Interviewer: The target is a sister chromatid cohesion protein, pds5-like, from Mesangiospermae: MSSSEQELEEQLKETGNSLLNTPSATDELLKLLDDANDLLDNVEQGPPRSMQDALLPLMKALISNELLRHSDVDVKLSVASCLTQITRITAPDAPYDDERMKV

The starting binder is a nanobody, numbered sequentially along its chain: EVQLQESGGGLVQAGGSLRLSCAASGSISGYDLLGWYRQAPGKQREVVAVITSEGLTIYVDSVKGRFTISRDNAKNTVYLQMNSLKPEDTAVYYCNVLRLGNFGAREWGKGTLVTVSS

In silico complex, binder last:
């Protein structure tokens, strides 16, 4: 594991933990969600166990009532964007290409 | 839990259009995120478009303005209208549904092949 991967894991944990303590100011919350989206862009599909563990606080925060039921539409969109990325990251690798092309 | 079946793929000339459908075996109204992903041979699966239960849509930049995701809860179907198709859109397209609060409740279809020729 490279030092850049360790830094990414630390940043993901920190951002996830900050979102678990949801800021009351909407602009601060949007900044954290934007940071989360940027970090998630750097996570490849099917990550190693240490990266999976680093994602857990963020995943827990994103499904909390504070974020899921937030009244601000930009917050809702940012949460959906993060969850979309997590769906990509945690999707099982597609089976072999031949299986994926069968009917 | 539901089973998903994609359809509407095929061979089309660049600049053409296709409409993909994802039929679910049961109600999709209980899922919070519905989406289309694609995977070109030898590449990673990528997001194409997502629609939330509230109707908010998210598109990858490369398809904005060309693709439209929609849902019809009465027919338990998710659609992807693909216009102005380009060869780089060639991929197997998968639909996905996700219920928040239970991450293990994700469902994927088997995929439908879209081939765009120049």
């Amino acid at each position: 594991m490279s030092s850049s991967e360790q830094e990414l894991e630390e940043q993901l944990k920190e951002t996830g933990n900050s979102l678990l303590n949801t800021p009351s100011a909407t602009d601060e919350l949007l900044k954290l969600l934007d940071d989360a989206n940027d970090l998630l862009d750097n996570v490849e599909q099917g990550p190693p166990r240490s990266m999976q563990d680093a994602l857990l606080p963020l995943m827990k925060a994103l499904i909390s009532n504070e974020l899921l039921r937030h009244s601000d539409v930009d917050v809702k969109l940012s949460v959906a964007s993060c969850l979309t990325q997590i769906t990509r990251i945690t999707a099982p690798d597609a089976p072999y290409d031949d299986e994926r092309m069968k009917v | 839990e539901v089973q998903l079946q994609e359809s509407g793929g095929g061979l089309v000339q660049a600049g053409g259009s296709l409409r993909l459908s994802c039929a679910a075996s049961g109600s999709i109204s209980g899922y919070d995120l519905l989406g289309w992903y694609r995977q070109a041979p030898g590449k990673q699966r990528e997001v194409v478009a997502v629609i939330t239960s509230e109707g908010l849509t998210i598109y990858v930049d490369s398809v904005k303005g060309r693709f439209t995701i929609s849902r019809d809860n009465a027919k338990n179907t998710v659609y992807l209208q693909m216009n102005s198709l380009k060869p780089e859109d060639t991929a197997v397209y998968y639909c996905n549904v996700l219920r928040l609060g239970n991450f293990g409740a994700r469902e994927w279809g088997k995929g439908t092949l879209v081939t765009v020729s120049s």

How does it sit?

Designer: It lies across a mostly helical surface. From CDR2, Glu54 forms a salt bridge with target Lys76, while Val50, Leu56 and Ile58 cover the stretch from target Val73 to Thr84. CDR1's Leu33 meets target Leu83. In CDR3, Leu100 and Phe103 reach a hydrophobic patch of target Met59, Leu68 and Leu83, and Arg106 hydrogen-bonds to target Thr87 and Thr90. Framework residues Tyr37, Val47 and Trp108 rest along target Thr84 to Ala91. All structures and outcomes here are computed, not measured, so real binding may differ.

Interviewer: After F103Y, in CDR3, does binding go down?

Designer: No, it is predicted to rise sharply, and this becomes the working design. Oddly, the tyrosine gives up phenylalanine's contact with target Met59 and finds no lasting replacement. Binder Gln44 gains a hydrogen bond to the backbone of target Gln45, while binder Tyr37 loses one to target Thr84. These contacts don't explain so large a gain.

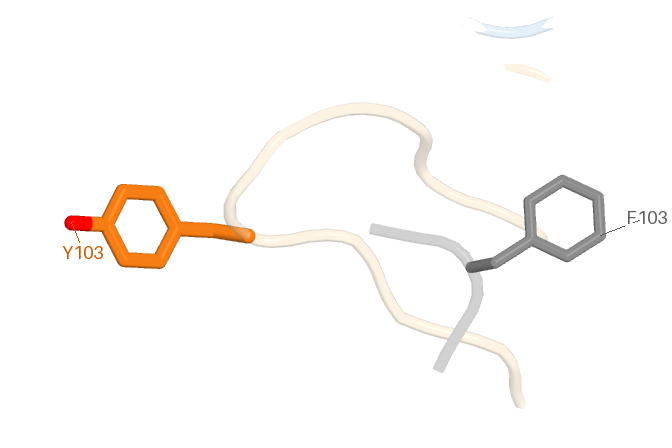
F103Y, with the old binder laid onto the new pose, the old side chain gray and the new one orange; target residues, blue in close-ups, are too distant to draw. The close-ups each come from a single predicted structure, whose polar contacts are dashed; the text counts only contacts that most of the models share.

Interviewer: Do L33Q in CDR1 and L56Y in CDR2 together damage the interface?

Designer: Yes, predicted binding suffers, so both are dropped. Leu33 sits against target Leu83, which polar glutamine only grazes. Tyr56 keeps target Lys76 but trades Leu77 for Val73, and binder Gln44 loses its new hydrogen bond. Weaker hydrophobic packing is a plausible cause, though neither change is isolated.

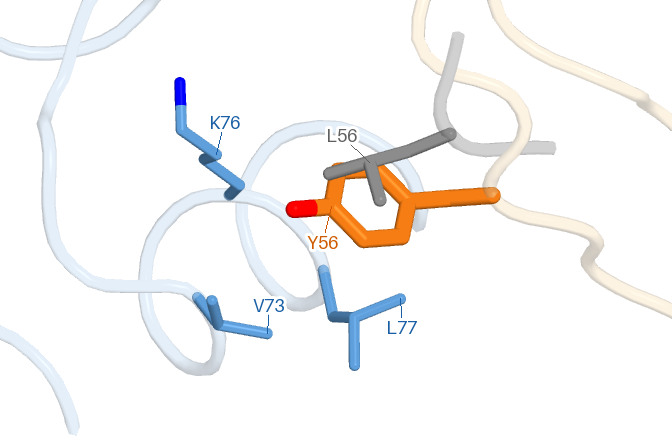
L56Y beside target Val73, Lys76 and Leu77.

Interviewer: True or false: with D32N, E54D and L98G, one in each CDR, the binder does less well.

Designer: True, it is predicted to bind far less well, and none is kept. Aspartate retains Glu54's charge but is shorter, and the salt bridge to target Lys76 disappears. Glycine removes Leu98's light touch on target Thr87, while neither residue at 32 has a steady partner. The pose also differs, so blame is hard to assign.

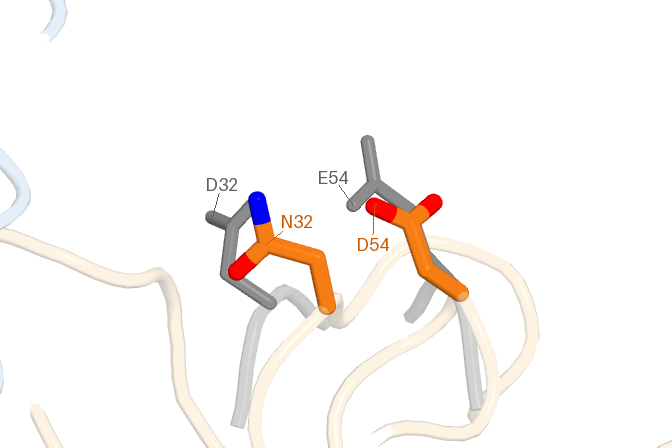
E54D and D32N, with the old binder laid onto the new pose and no target residue near enough to draw.

Interviewer: How does a design with L98T, A105S and R106Q, all in CDR3, compare?

Designer: It outperforms the working design in predicted affinity and replaces it. Arg106 by now only brushes target Thr90, whereas glutamine hydrogen-bonds to the backbone of target Pro92 and Asp93 and lies against Ala94 and Pro95. An amide suits exposed loop backbone, which may help, but the three changes share the credit. Position 98 still skims target Thr87, and 105 stays free.

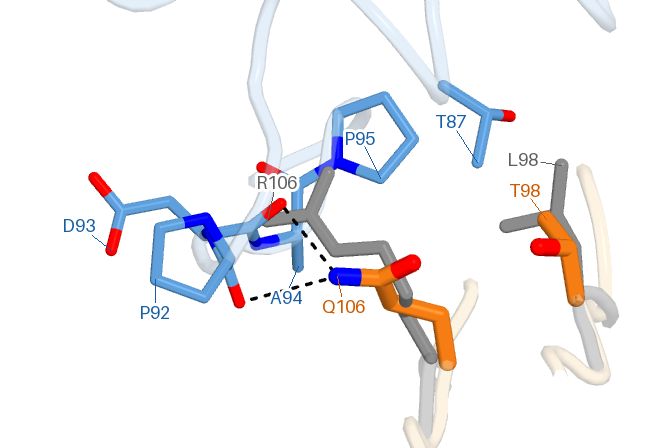
R106Q and L98T near target Thr87 and Pro92 to Pro95, with the old binder laid onto the new pose.

Interviewer: If we make N102E, in CDR3, do we lose affinity?

Designer: No, predicted affinity is kept, though without a gain the change isn't adopted. Asparagine grazes target Ile63 and Asp98, and glutamate grazes target Met101, so little seems at stake.

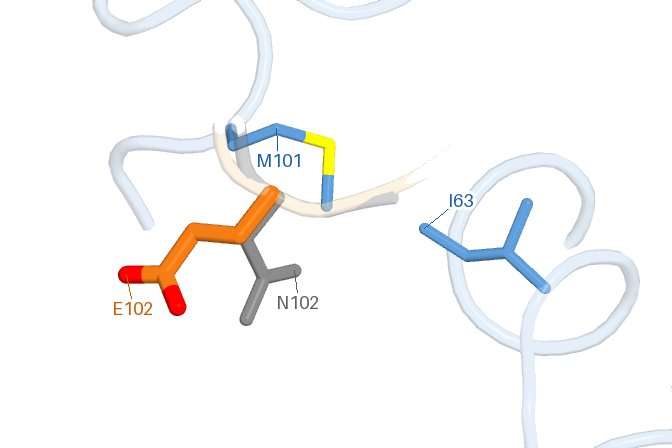
N102E near target Ile63 and Met101.

Interviewer: Is N102Y bad news for binding?

Designer: The prediction is neutral, and Asn102 stays. The ring settles against target Met101, a fuller contact than asparagine makes, but to no evident benefit. This position appears tolerant.

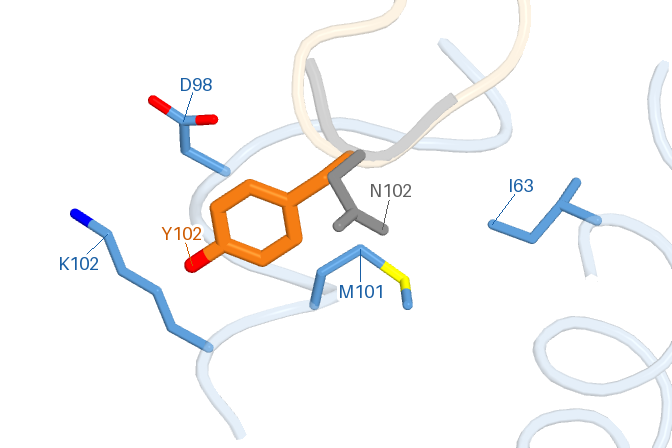
N102Y near target Ile63, Asp98, Met101 and Lys102.

Interviewer: Does binding drop after L100T, also in CDR3?

Designer: No, it stays level in the prediction, and Leu100 remains. Leucine contacts target Ile63, Leu83 and Tyr96, while the smaller threonine rests on target Leu68. Binder Gln106 loses its bond to target Asp93, but binder Leu33 picks up target Ala80, perhaps offsetting the losses.

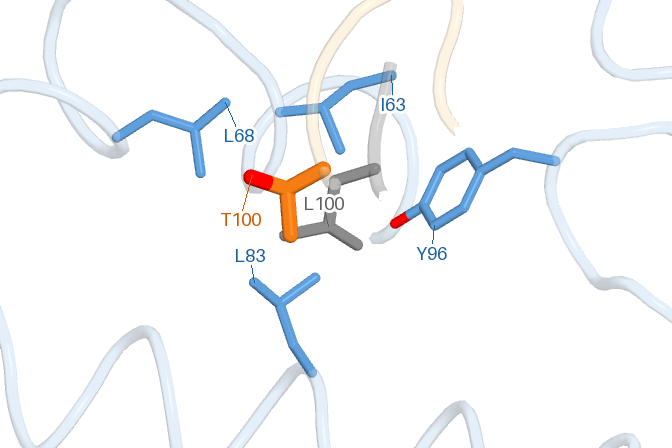
L100T among target Ile63, Leu68, Leu83 and Tyr96.

Interviewer: Does T98Y harm the interface?

Designer: Yes, modelled binding suffers, so Thr98 stays. Threonine just brushes target Thr87, whereas tyrosine reaches target Pro95 and Tyr96. The ring may be too bulky beside that loop, but the added contacts alone don't explain the decline.

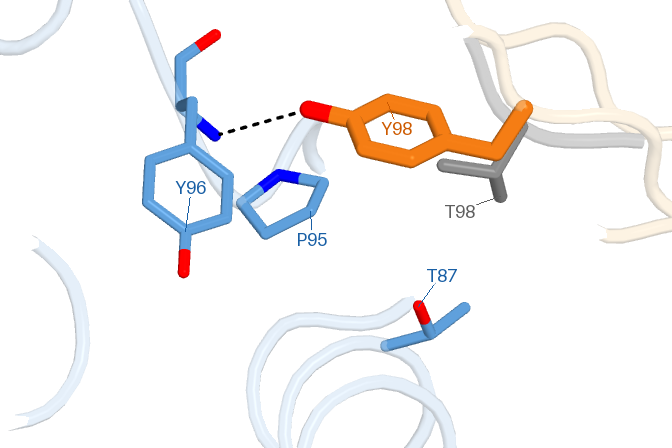
T98Y near target Thr87, Pro95 and Tyr96.

Interviewer: True or false: I58N, in CDR2, weakens binding.

Designer: False; it is expected to bind about as well, and Ile58 is retained. Isoleucine lies against target Ala80 and Ser81, while asparagine only skims target Leu77 and Ser81. Binder Leu33 gains target Ala80, and binder Leu100 lets go of target Ile63. The looser fit carries no clear cost.

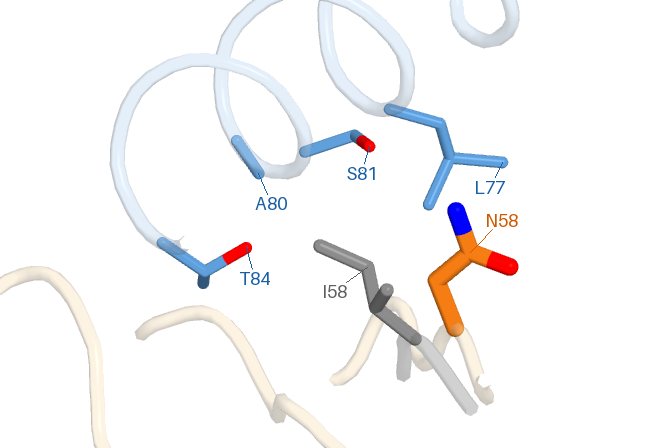
I58N beside target Leu77, Ala80, Ser81 and Thr84.

Interviewer: How does T98E compare with the working design?

Designer: It matches it closely in predicted affinity and isn't carried forward. Glutamate turns a faint contact with target Thr87 into a hydrogen bond, but binder Tyr37 loses its packing against target Thr84. The two may cancel.

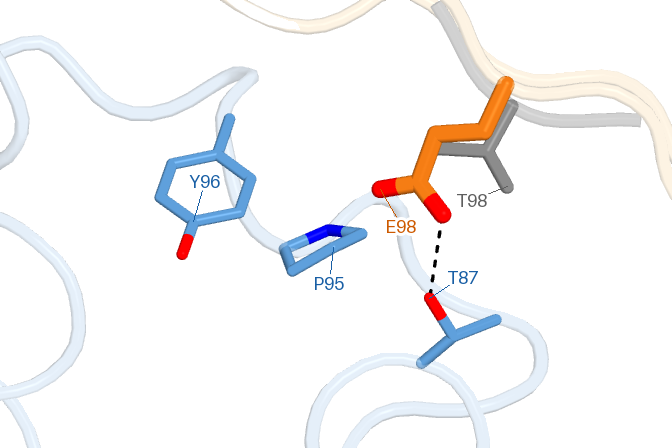
T98E near target Thr87, Pro95 and Tyr96.

Interviewer: Does Y103R cost us affinity?

Designer: No, computed affinity holds, and Tyr103 stays. Neither side chain has a steady target partner. Since arginine serves equally, the earlier gain probably doesn't depend on anything unique to tyrosine.

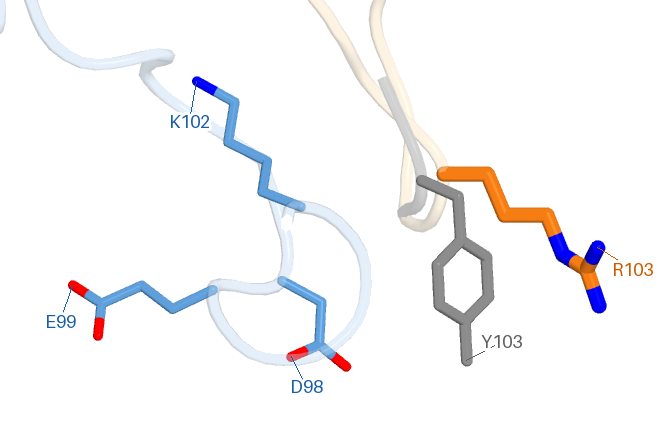
Y103R with target Asp98, Glu99 and Lys102.

Interviewer: Is I58T bad for binding?

Designer: Yes, predicted binding suffers badly, and the change is discarded. Threonine loses isoleucine's hold on target Ala80 and Ser81, and binder Tyr37 comes off target Thr84. Polarity alone can't be the reason, because asparagine is tolerated. Asparagine does keep some contact, so reaching the helix may be what matters.

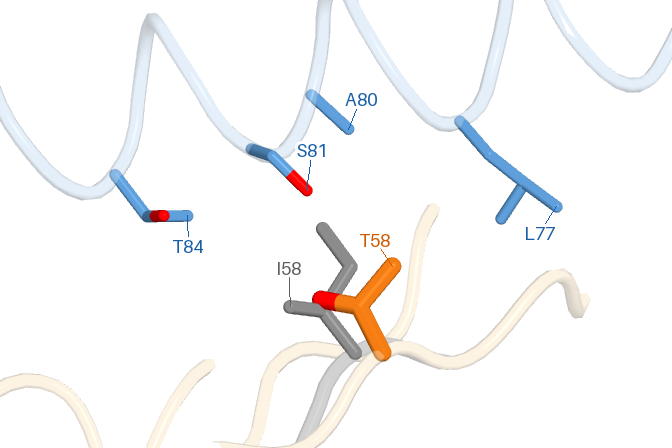
I58T beside target Leu77, Ala80, Ser81 and Thr84.

Interviewer: After G104A, in CDR3, does binding fall?

Designer: No, it is predicted to go up, and Ala104 joins the working design. Glycine grazes target Tyr96, and alanine grazes both that and Asp97. Binder Leu33 gains target Ala80, while binder Gln106 loses its links to target Asp93 and Pro95. Alanine restricts the backbone and may steady the loop, though the contacts offer no clear explanation.

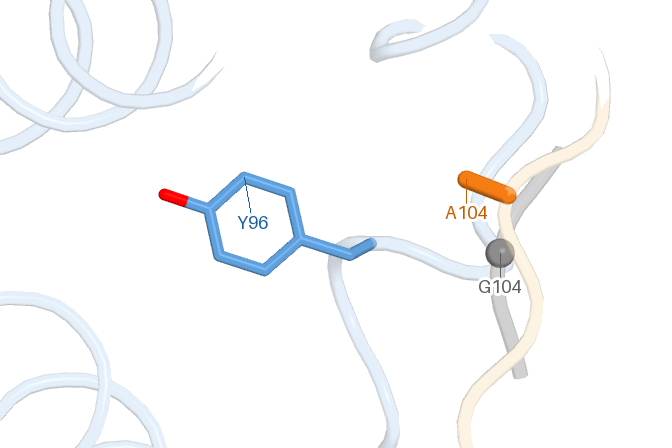
G104A beside target Tyr96.

Interviewer: Do Q106N and E107Q, in CDR3, damage the interface?

Designer: No, binding likely holds in the model, and neither is adopted. Gln106 by now rests on target Ala94 and Tyr96 and hydrogen-bonds to the latter's backbone; the shorter asparagine merely brushes target Thr87 and Thr90. The pose shifts, and binder Leu33 and Leu100 shed some packing. Neutralizing Glu107 removes a like charge near target Asp97, which may compensate.

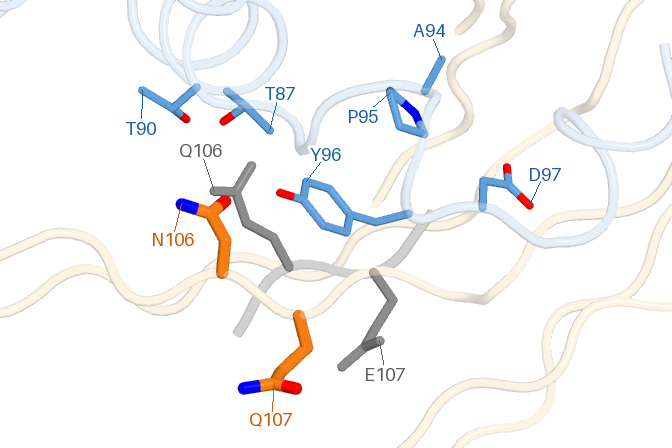
Q106N and E107Q near target Thr87, Thr90 and Ala94 to Asp97.

Interviewer: True or false: with L33I and L100Y, the binder does less well.

Designer: False; it is predicted to bind better, and both enter the working design. Ile33 preserves leucine's contacts with target Ala80 and Leu83. Tyr100 keeps target Ile63, Leu68 and Leu83 and exchanges Tyr96 for Met59. As the pose shifts, binder Arg45 hydrogen-bonds to the backbone of target Pro92, and binder Gln106 leaves target Ala94. A broad ring plausibly suits this hydrophobic patch, but neither change is tested alone.

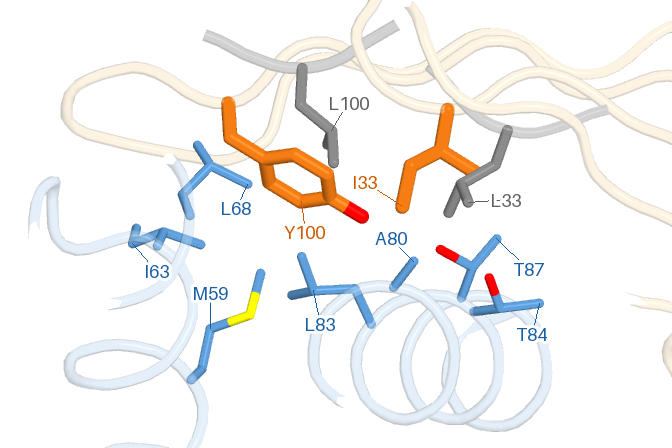
L100Y and L33I among target Met59, Ile63, Leu68, Ala80 and Leu83.

Interviewer: How do T98N and A104Y together compare?

Designer: They fall short of the working design in predicted affinity and are dropped. Asn98 turns a light touch on target Thr87 into a hydrogen bond. Tyr104 lies against target Tyr96, whereas alanine now just grazes target Met59. However, the pose shifts and binder Arg45 loses its bond to target Pro92. The ring's bulk could be responsible, but so could the other change.

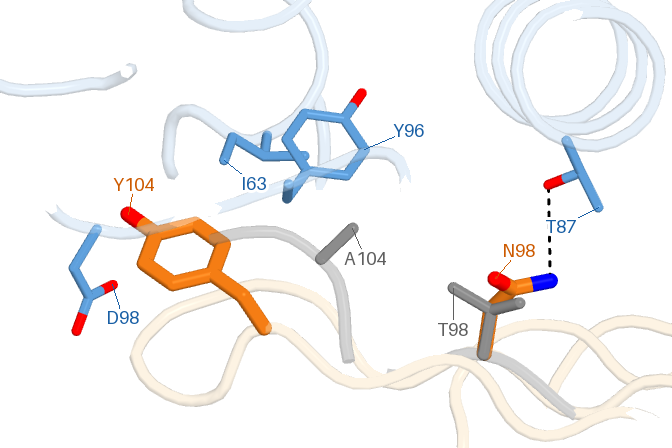
A104Y and T98N near target Ile63, Thr87, Tyr96 and Asp98, with the old binder laid onto the new pose.

Interviewer: If we make D32P, in CDR1, do we lose affinity?

Designer: Yes, predicted affinity falls steeply, so Asp32 stays. In the working design it now forms a salt bridge with target Arg69. Proline has no charge and no steady contact, and binder Glu54 also stops packing against target Lys76. The lost charge pair probably matters, though proline may distort the loop too.

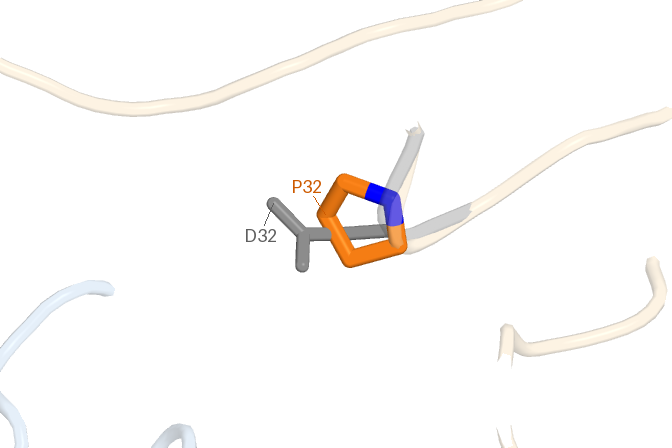
D32P, with the old binder laid onto the new pose and no target residue near enough to draw.

Interviewer: Are Y31Q in CDR1 with Y103E and S105F in CDR3 bad news?

Designer: They are neutral in the prediction, and none is kept. Position 31 stays off the target, 103 loses a faint touch on target Ile63, and 105 gains one on target Asp97. The pose shifts, with binder Tyr100 gaining target Tyr96 and binder Arg45 losing its bond to target Pro92. These peripheral positions seem forgiving.

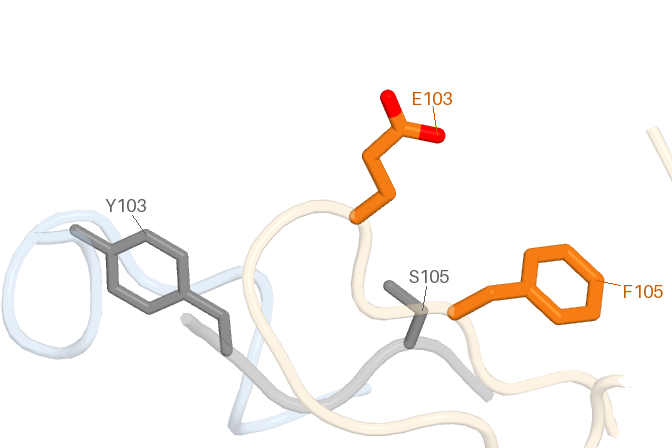
Y103E and S105F, with the old binder laid onto the new pose and no target residue near enough to draw.

Interviewer: Does binding go down after V50A in CDR2 and N102S in CDR3?

Designer: No, it is expected to stay level, and the working design stands. Alanine loosens valine's packing against target Thr84, while serine skims target Ile63 as asparagine does. Binder Tyr37 also loses target Thr84, and binder Arg45 its bond to target Pro92. The contacts don't explain why these losses cost so little.

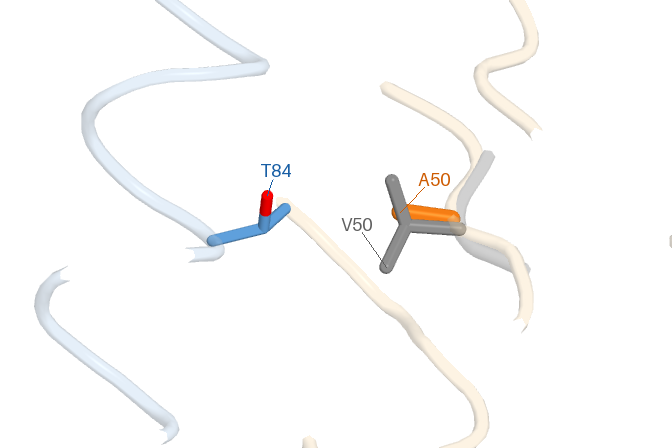
V50A beside target Thr84.

Interviewer: Which design is best overall?

Designer: The one carrying L33I, L98T, L100Y, F103Y, G104A, A105S and R106Q. It is predicted to bind far better than the start, with a confidently modelled interface: EVQLQESGGGLVQAGGSLRLSCAASGSISGYDILGWYRQAPGKQREVVAVITSEGLTIYVDSVKGRFTISRDNAKNTVYLQMNSLKPEDTAVYYCNVTRYGNYASQEWGKGTLVTVSS

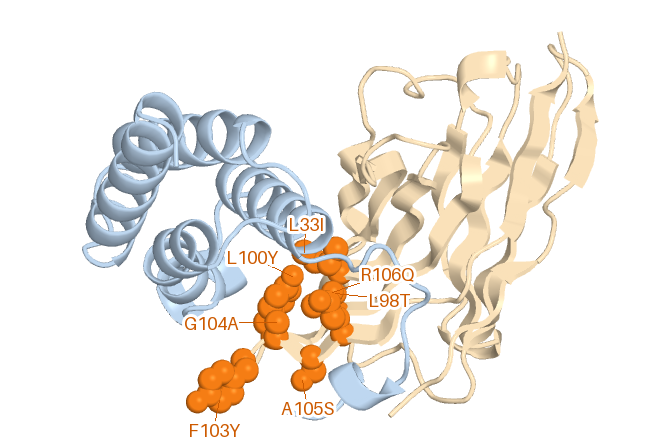
The whole final complex, target pale blue and binder pale orange, with side chains that differ from the start as orange spheres.

Interviewer: What does this target want from a binder?

Designer: The predictions favor hydrophobic cover flanked by charge pairs. Binder Ile33 covers target Ala80 and Leu83, and Tyr100 spans target Met59, Ile63, Leu68 and Leu83, although a ring there isn't essential. Binder Leu56 and Ile58 follow the helix from target Val73 to Ser81. Acidic Asp32 and Glu54 pair with target Arg69 and Lys76. Framework Tyr37, Val47 and Trp108 cover target Thr84 to Pro92, while binder Gln44 and Arg45 hydrogen-bond to the target's loops.

In CDR3, the predictions favor alanine over glycine at 104 and tyrosine over phenylalanine at 103, where arginine also serves. Position 102 accepts varied side chains. They argue against proline at 32, threonine at 58 and tyrosine at 98. Glutamine at 33, aspartate at 54 and tyrosine at 104 are also suspect, but appear only alongside other changes.